A binder at this site on bacterial glutaredoxin faces a mixed chemical problem. It must cover hydrophobic side chains, satisfy exposed backbone groups along a strand, and accommodate the acidic and basic residues around them.

The target sequence was: MDPTLKAQFDETVKSHPIVLFMKGNALFPQCGFSARALQLLQPLGPVHTVDVLADPNVRQGIKDYSNWPTIPQVYIHGKFVGGSDILMELAERGELQDLVAAGGK

The starting binder, a nanobody, was: QLQLQESGPGLVKPSETLSLTCTVSGGSIDNGIYLWGWIRQPPGKGLEWIGHIFFVGFSKYNPSLENRVTISVDTSKNQFSLKLSSVTAADTAVYYCARYRRYYGGRSTLDYRGQGTLVTVSS

Predicted complex (target, then binder):
């Protein structure tokens, strides 16, 4: 993986409590999975979004970074959590709010 | 390089609780790609899945054991554990900690297994 791109992803995911790599942006999600992930996250605090459609290097790079092949990808307190299906499971169990509230330990 | 190391007592008395810890080195357990679990192999029998846990605490257990089993995670120690209550001689087995690779759509596959530790249930 390109070391410069890795360093950019490291900085991004560590600089915000909730980071969502998504197709589209918060105003205009371009994929139903991205829209659903955003909907689950927005009530929990500010969501820093990165539109992977804006840069093919980011789209491929974040898949290499997480070793996860699909978009969306959510990071909470710098840790990769998963995509929209995992977010739905955590939200149904009340655990997504707890993960955001626990801080970056 | 990833290593999974089982630790805990090799002898447990009937009706007591079997307690094992898996220490993970060469990788982090707080990663959404993976599930962390336990399998066992009784003498002369095949492998039996006990259960697995996602690092935030979400777990799934073998229905035949779910009333007696708890799997826990301690991300600060990079460890996860097994407790199996009310053991009998039938619980004598080699116990392995394991890592499962998650795939989108809810599927997962075993990709790493520890060396195993024999636990004997006997008076």
């Amino acid at each position: 993986m390109d070391p410069t791109l890795k360093a950019q992803f490291d900085e991004t995911v560590k600089s915000h409590p909730i980071v969502l790599f998504m197709k589209g942006n918060a105003l205009f999600p371009q994929c139903g999975f991205s829209a659903r992930a955003l909907q689950l996250l927005q009530p929990l605090g500010p969501v820093h979004t990165v539109d992977v459609l804006a840069d093919p290097n980011v789209r491929q790079g974040i898949k290499d970074y997480s070793n996860w092949p699909t978009i969306p990808q959510v990071y909470i307190h710098g840790k990769f959590v998963g995509g929209s299906d995992i977010l739905m499971e955590l939200a149904e169990r009340g655990e997504l709010q707890d993960l955001v509230a626990a801080g970056g330990k | 390089q990833l290593q999974l190391q089982e630790s805990g007592p090799g002898l447990v008395k009937p009706s007591e609780t079997l307690s094992l810890t898996c220490t993970v080195s060469g990788g982090s357990i707080d990663n959404g790609i993976y599930l962390w679990g336990w399998i066992r192999q009784p003498p002369g029998k095949g492998l039996e899945w006990i259960g697995h846990i996602f690092f935030v605490g979400f777990s799934k257990y073998n229905p035949s054991l779910e009333n007696r089993v708890t799997i826990s995670v301690d991300t600060s120690k990079n460890q996860f554990s097994l407790k199996l209550s009310s053991v009998t001689a039938a619980d004598t087995a080699v116990y392995y900690c394991a890592r499962y690779r998650r795939y989108y759509g809810g599927r997962s596959t075993l990709d790493y297994r520890g060396q195993g530790t024999l636990v004997t249930v006997s008076s």

Numbering runs sequentially along each chain, and residues belong to the binder unless marked as the target's. Initially, CDR1 lay against the target strand at K79 and F80, CDR2 reached target V81 and the helical surface from I86 to L99, and CDR3 met the target loop around W68. All structures and outcomes here reflect a computational view of the interface, with nothing measured in a laboratory.

For V56F, the predicted verdict was a large gain. In CDR2, valine had packed only against target L99, whereas phenylalanine also reached V81, I86 and L90, probably covering that hydrophobic patch more fully. Nearby, F55 gained contact with target F80, S59 a backbone hydrogen bond to target R93, and K60 a salt bridge to target E89. The mutation was carried forward.

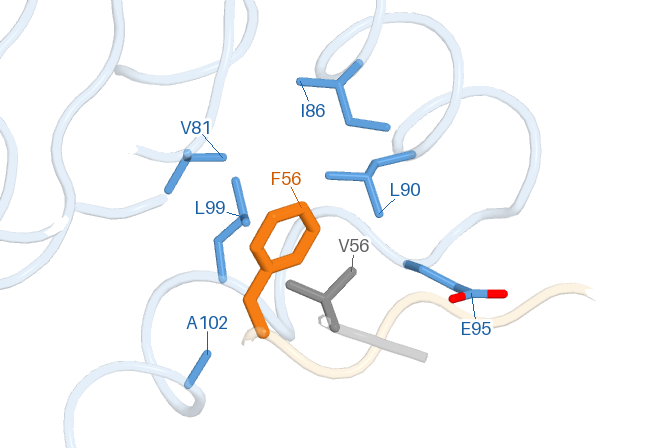
V56F is shown near target V81, I86, L90 and L99, with the old side chain gray, the new one orange and target residues blue. In every panel, a dashed line is a polar contact in that particular model; some don't hold up in repeat predictions, and the text doesn't count them.

The K60R variant was modelled as affinity-neutral. Arginine preserved the salt bridge to target E89, suggesting that either positive side chain could serve there. Lysine stayed.

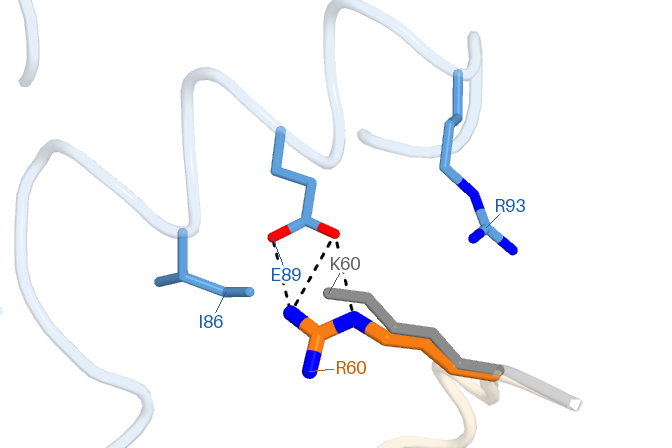
K60R is shown beside target I86, E89 and R93.

D30Y+N31W+S59Y+R102Y was predicted to make the nanobody bind far worse. It removed the charges pairing D30 with target K79 and R102 with target D85. The variant could not be placed reliably, so the roles of the four new aromatic rings remained unknown.

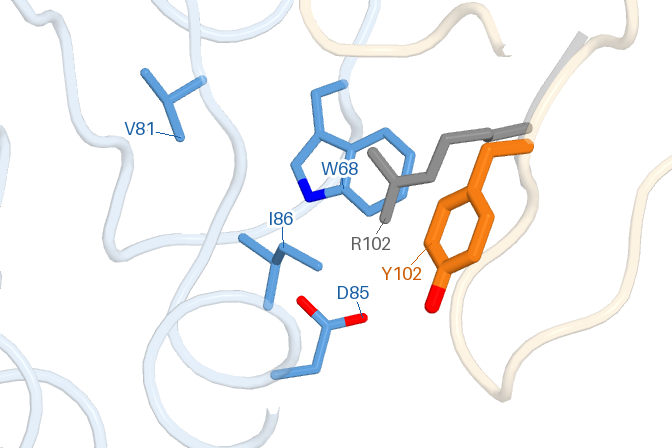
R102Y is overlaid on the earlier pose near target W68, D85 and I86.

With N31K+K60T, expected binding was far weaker than for the best design so far. N31 had only grazed target F80, while K60 had paired with target E89. Losing that pair may have mattered, but no dependable structure emerged to show it.

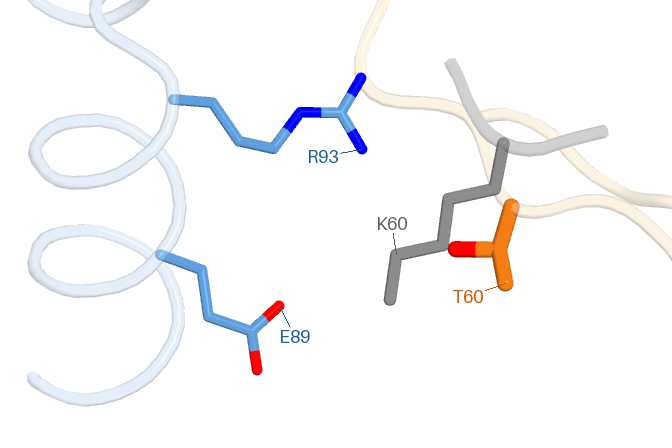
K60T is shown with target E89 and R93.

F54H+F58L+S59T+P104 in place of Y104, written F54H+F58L+S59T+Y104P, registered a predicted gain. H54 kept contact with target I86 and added packing and a backbone hydrogen bond at target V81, a bond that phenylalanine's ring cannot make. The smaller L58 still covered target E89, L90 and R93, and T59 retained the backbone bond to target R93. In CDR3, P104 added target P69 to its contacts with W68 and T70. All four were kept, though none could be credited alone.

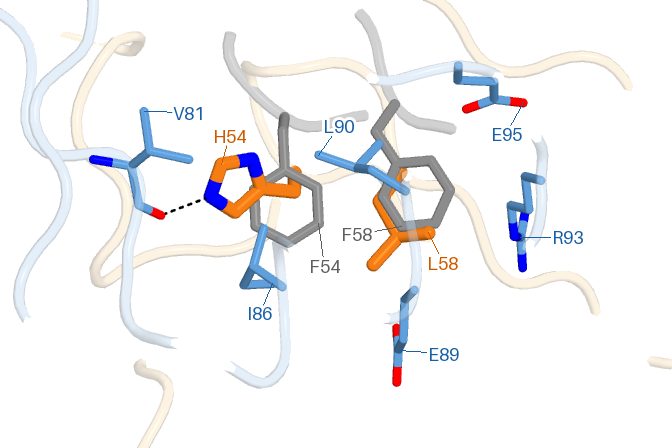
F58L and F54H are shown against target V81, I86, E89, L90 and R93.

D30P+F55Y+R101H+Y103M was computed to reduce affinity. Proline still touched target K79 but could not form the salt bridge, and H54 lost its hold on target V81. New hydrogen bonds, including one from Y55 to the backbone of target F80, apparently did not compensate.

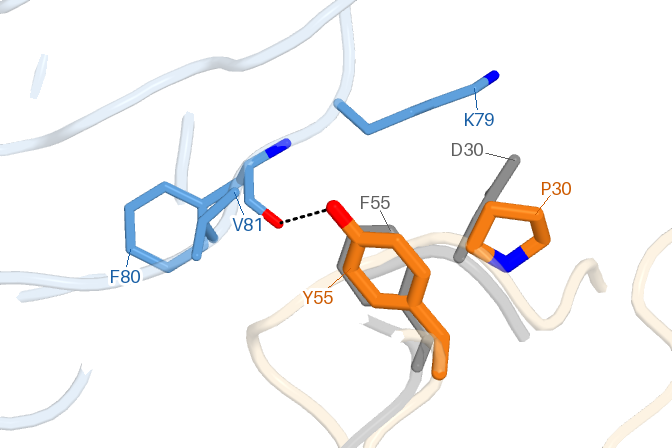
F55Y and D30P are shown along target K79, F80 and V81.

D30Y+L58G made predicted binding far worse. Y30 lay against target K79 and L99 without a charge pair, and glycine gave up leucine's packing on the target helix. The binder shifted and H54 lost its bond to target V81, suggesting that one or both replaced residues had helped position it.

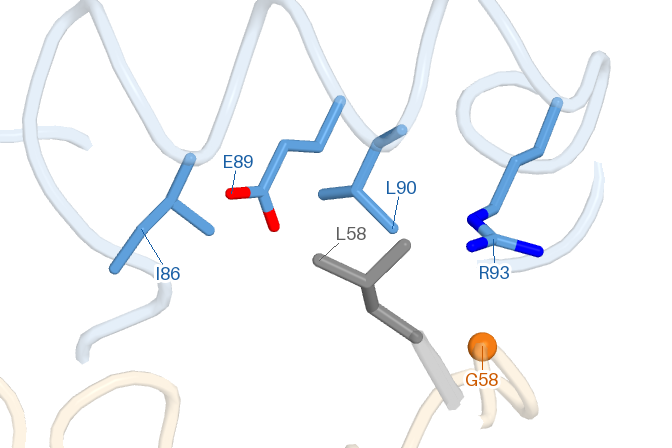
L58G is shown facing target I86, E89, L90 and R93.

The I33V+F56V binder was expected to bind more strongly than the best design so far. V33 kept contact with target F80 but released N67 and W68, while V56 retained only target V81 and L99. Fewer contacts do not explain a gain. The ring that had helped earlier may have become dispensable in the remodelled CDR2, or I33V may have outweighed its loss. Both mutations were carried forward.

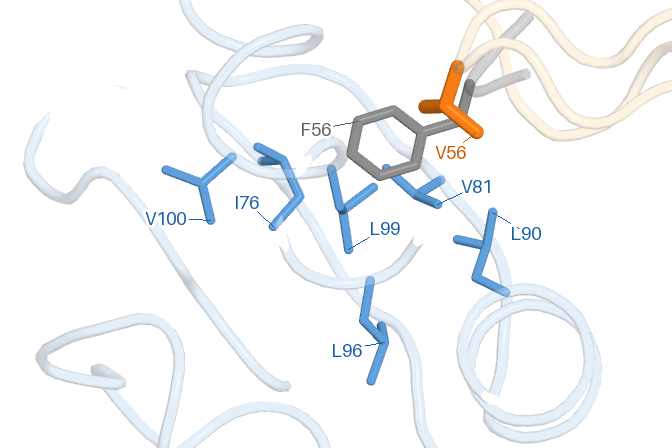
F56V is shown among target I76, V81, L90, L99 and V100.

For D30E+Y34E+R102L+Y103E, the computed verdict was a large loss. E30 maintained the bridge to target K79, but L102, while still covering target W68 and I86, could not pair with D85. The bridge from K60 to target E89 also disappeared, and E34 and E103 made little or no contact.

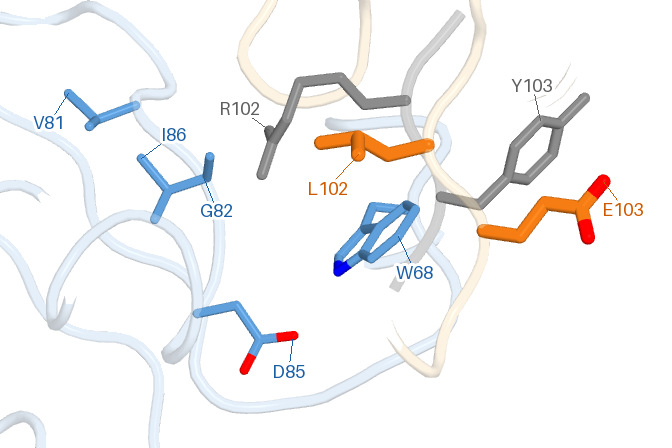
R102L and Y103E are shown near target W68, D85 and I86.

H54F+F55D+L58K+R102F was modelled as strongly affinity-reducing. It removed the side chains bonding to target V81 and D85 and put charges at two hydrophobic packing positions. Either could have been costly, but the binder's placement was too uncertain to tell.

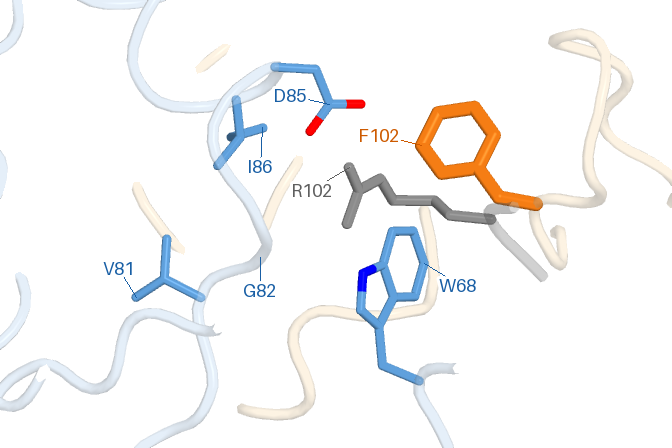
R102F is overlaid on the earlier pose beside target W68, D85 and I86.

V33R+H54V+V56M+G105N was predicted to make binding far worse. No reliable arrangement was found. Valine could not have reproduced the hydrogen bond from H54 to target V81, and arginine brought length and charge where V33 had rested on target F80.

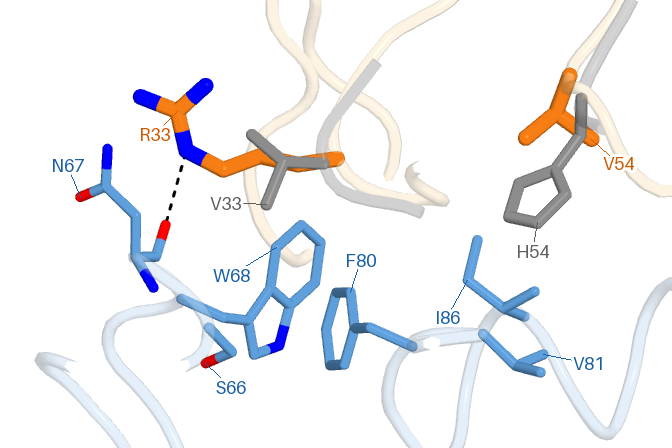
V33R and H54V are shown with target N67, W68, F80 and V81.

With D30Y+G32L+V33Y+G105Y, modelled binding was far weaker than for the best design so far. Three mutations enlarged CDR1 residues adjoining target K79 and F80. Crowding was plausible, although the complex could not be modelled with confidence.

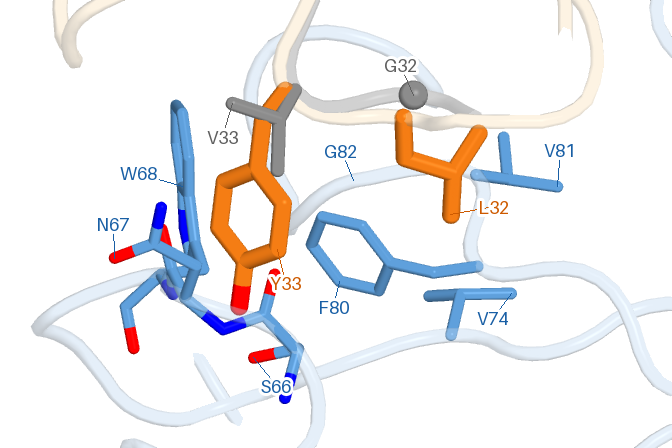
V33Y and G32L are overlaid on the earlier pose near target W68, F80 and V81.

G32V alone registered a large predicted loss. Glycine had formed a backbone-to-backbone hydrogen bond with target F80, and the valine variant had no trustworthy placement. This close approach probably required either the absence of a side chain or backbone angles that favor glycine.

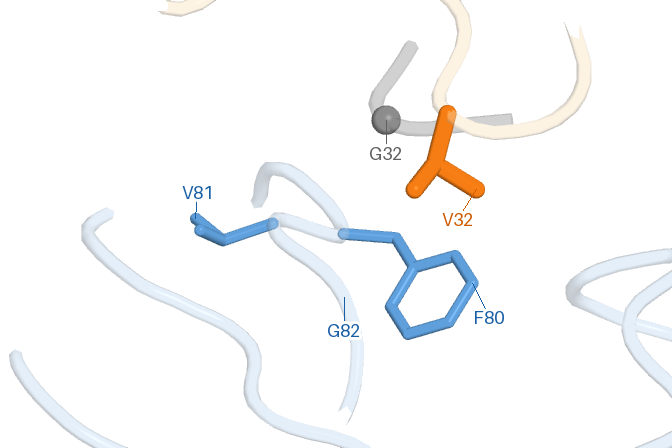
G32V is shown beside target F80, V81 and G82.

The L58I+R102K variant lowered computed affinity. I58 kept leucine's contacts and added target I86, but K102 lost both I86 and the bridge to target D85. K60 also parted from target E89. Positive charge alone may not have replaced arginine's reach and broad bonding group.

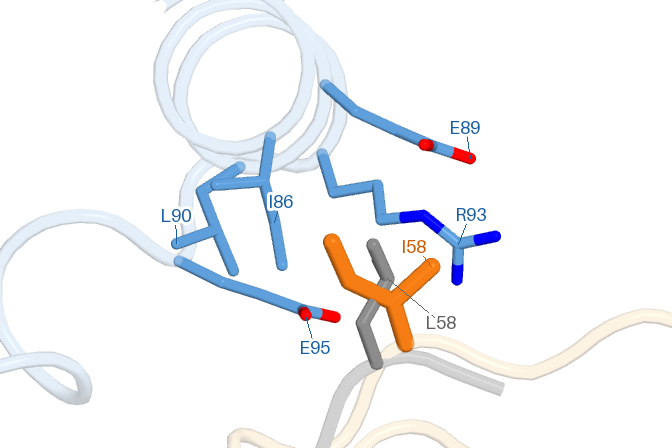
L58I is shown against target I86, E89, L90 and R93.

F55M+L58N was expected to make the nanobody bind worse. F55 had spanned target K79, F80 and V81, whereas methionine met only V81. The polar N58 left target E89 and R93 and lay against the hydrophobic I86 and L90, probably a poorer match.

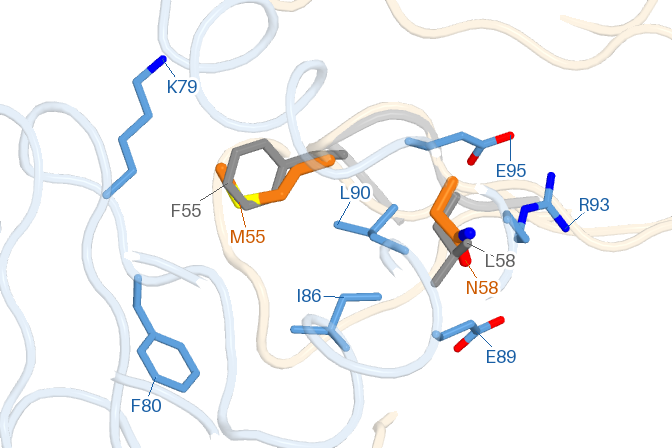
L58N and F55M are shown with target K79, F80, I86 and L90.

The D30W+G32I+V56L+R101H binder was predicted to bind far more weakly than the best design so far. Its position on the target was unresolved. As with G32V, a branched residue at 32 could have sufficed, although the charge pairing with target K79 was also removed.

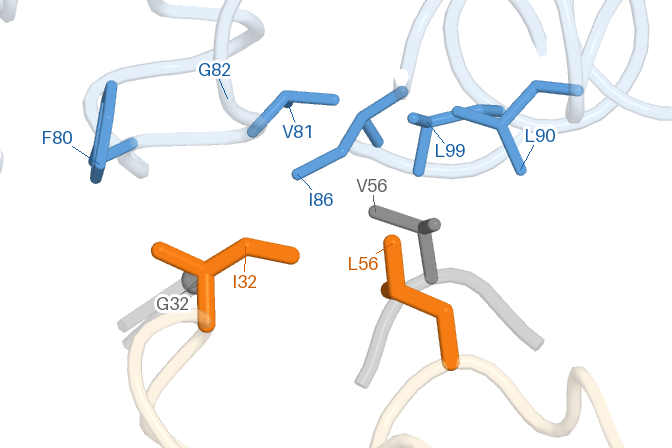
V56L and G32I are shown near target F80, V81, L90 and L99.

For D30T+H54Y+L58E+T59D, the modelled verdict was a large loss. Y54 kept a hydrogen bond to the backbone of target V81, but E58 sat near the like charge of target E89, probably causing repulsion. The bridge to target K79, the bond to target R93 and the strand packing of F55 all vanished.

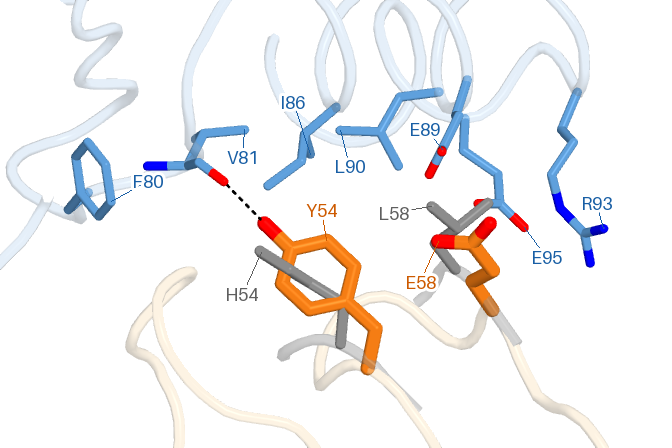
L58E and H54Y are shown with target V81, E89, L90 and R93.

D30Y+L58H+T59D+P104M sharply reduced predicted affinity. H58 hydrogen-bonded to target R93, but D59 lost its backbone bond there and approached the negative target E95. M104 gave up target W68, and the bridges to target K79 and E89 were lost, so poorer charge matching probably contributed.

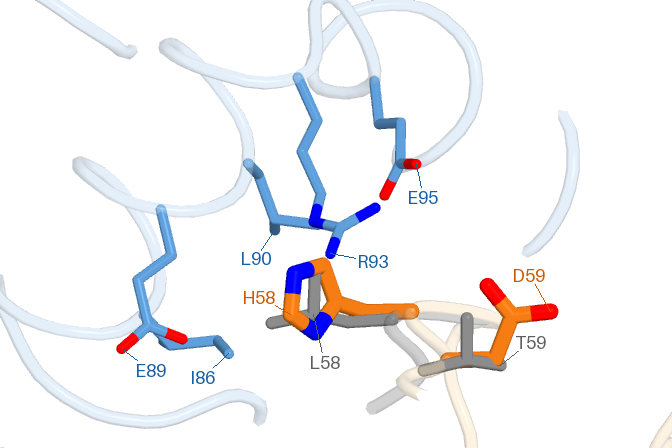
L58H and T59D are shown near target E89, R93 and E95.

The best design overall carried I33V+F54H+F58L+S59T+Y104P, with position 56 back at valine. It had a confidently modelled interface and was predicted to bind far better than the starting nanobody.

Its sequence was: QLQLQESGPGLVKPSETLSLTCTVSGGSIDNGVYLWGWIRQPPGKGLEWIGHIHFVGLTKYNPSLENRVTISVDTSKNQFSLKLSSVTAADTAVYYCARYRRYPGGRSTLDYRGQGTLVTVSS

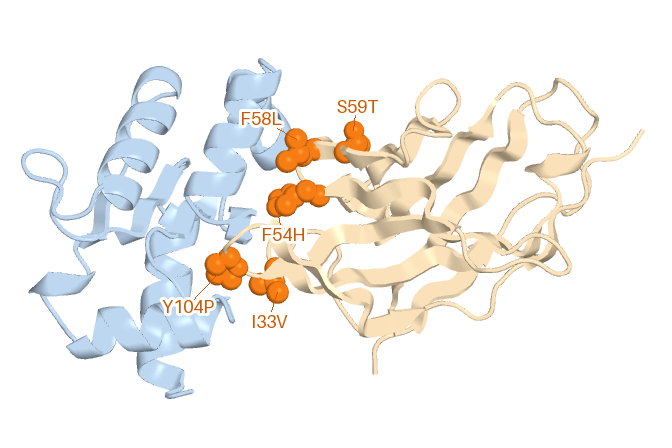
The final complex is shown with the target pale blue, the binder pale orange and side chains that differ from the start as orange spheres.

Along the target strand, the predictions favored an acidic residue at 30 for target K79, glycine at 32 for the backbone of target F80, and a compact hydrophobic residue at 33. The preferred CDR2 combined a hydrogen-bonding histidine at 54 for target V81, phenylalanine at 55, a hydrophobic residue at 56 whose best size may depend on its neighbors, and leucine at 58 against the helix. T59 bonded through its backbone to target R93, and lysine or arginine at 60 paired with target E89. In CDR3, the favored set was R101 for the backbone of target N67, R102 for target W68 and D85, and P104 against the target loop.

The predictions argued most directly against adding a bulky side chain at 32. Less directly, since these mutations came in groups, they disfavored removing the salt bridges at 30, 60 and 102, placing glycine or polar residues at 58, and bringing acidic residues at 58 or 59 toward target E89 and E95.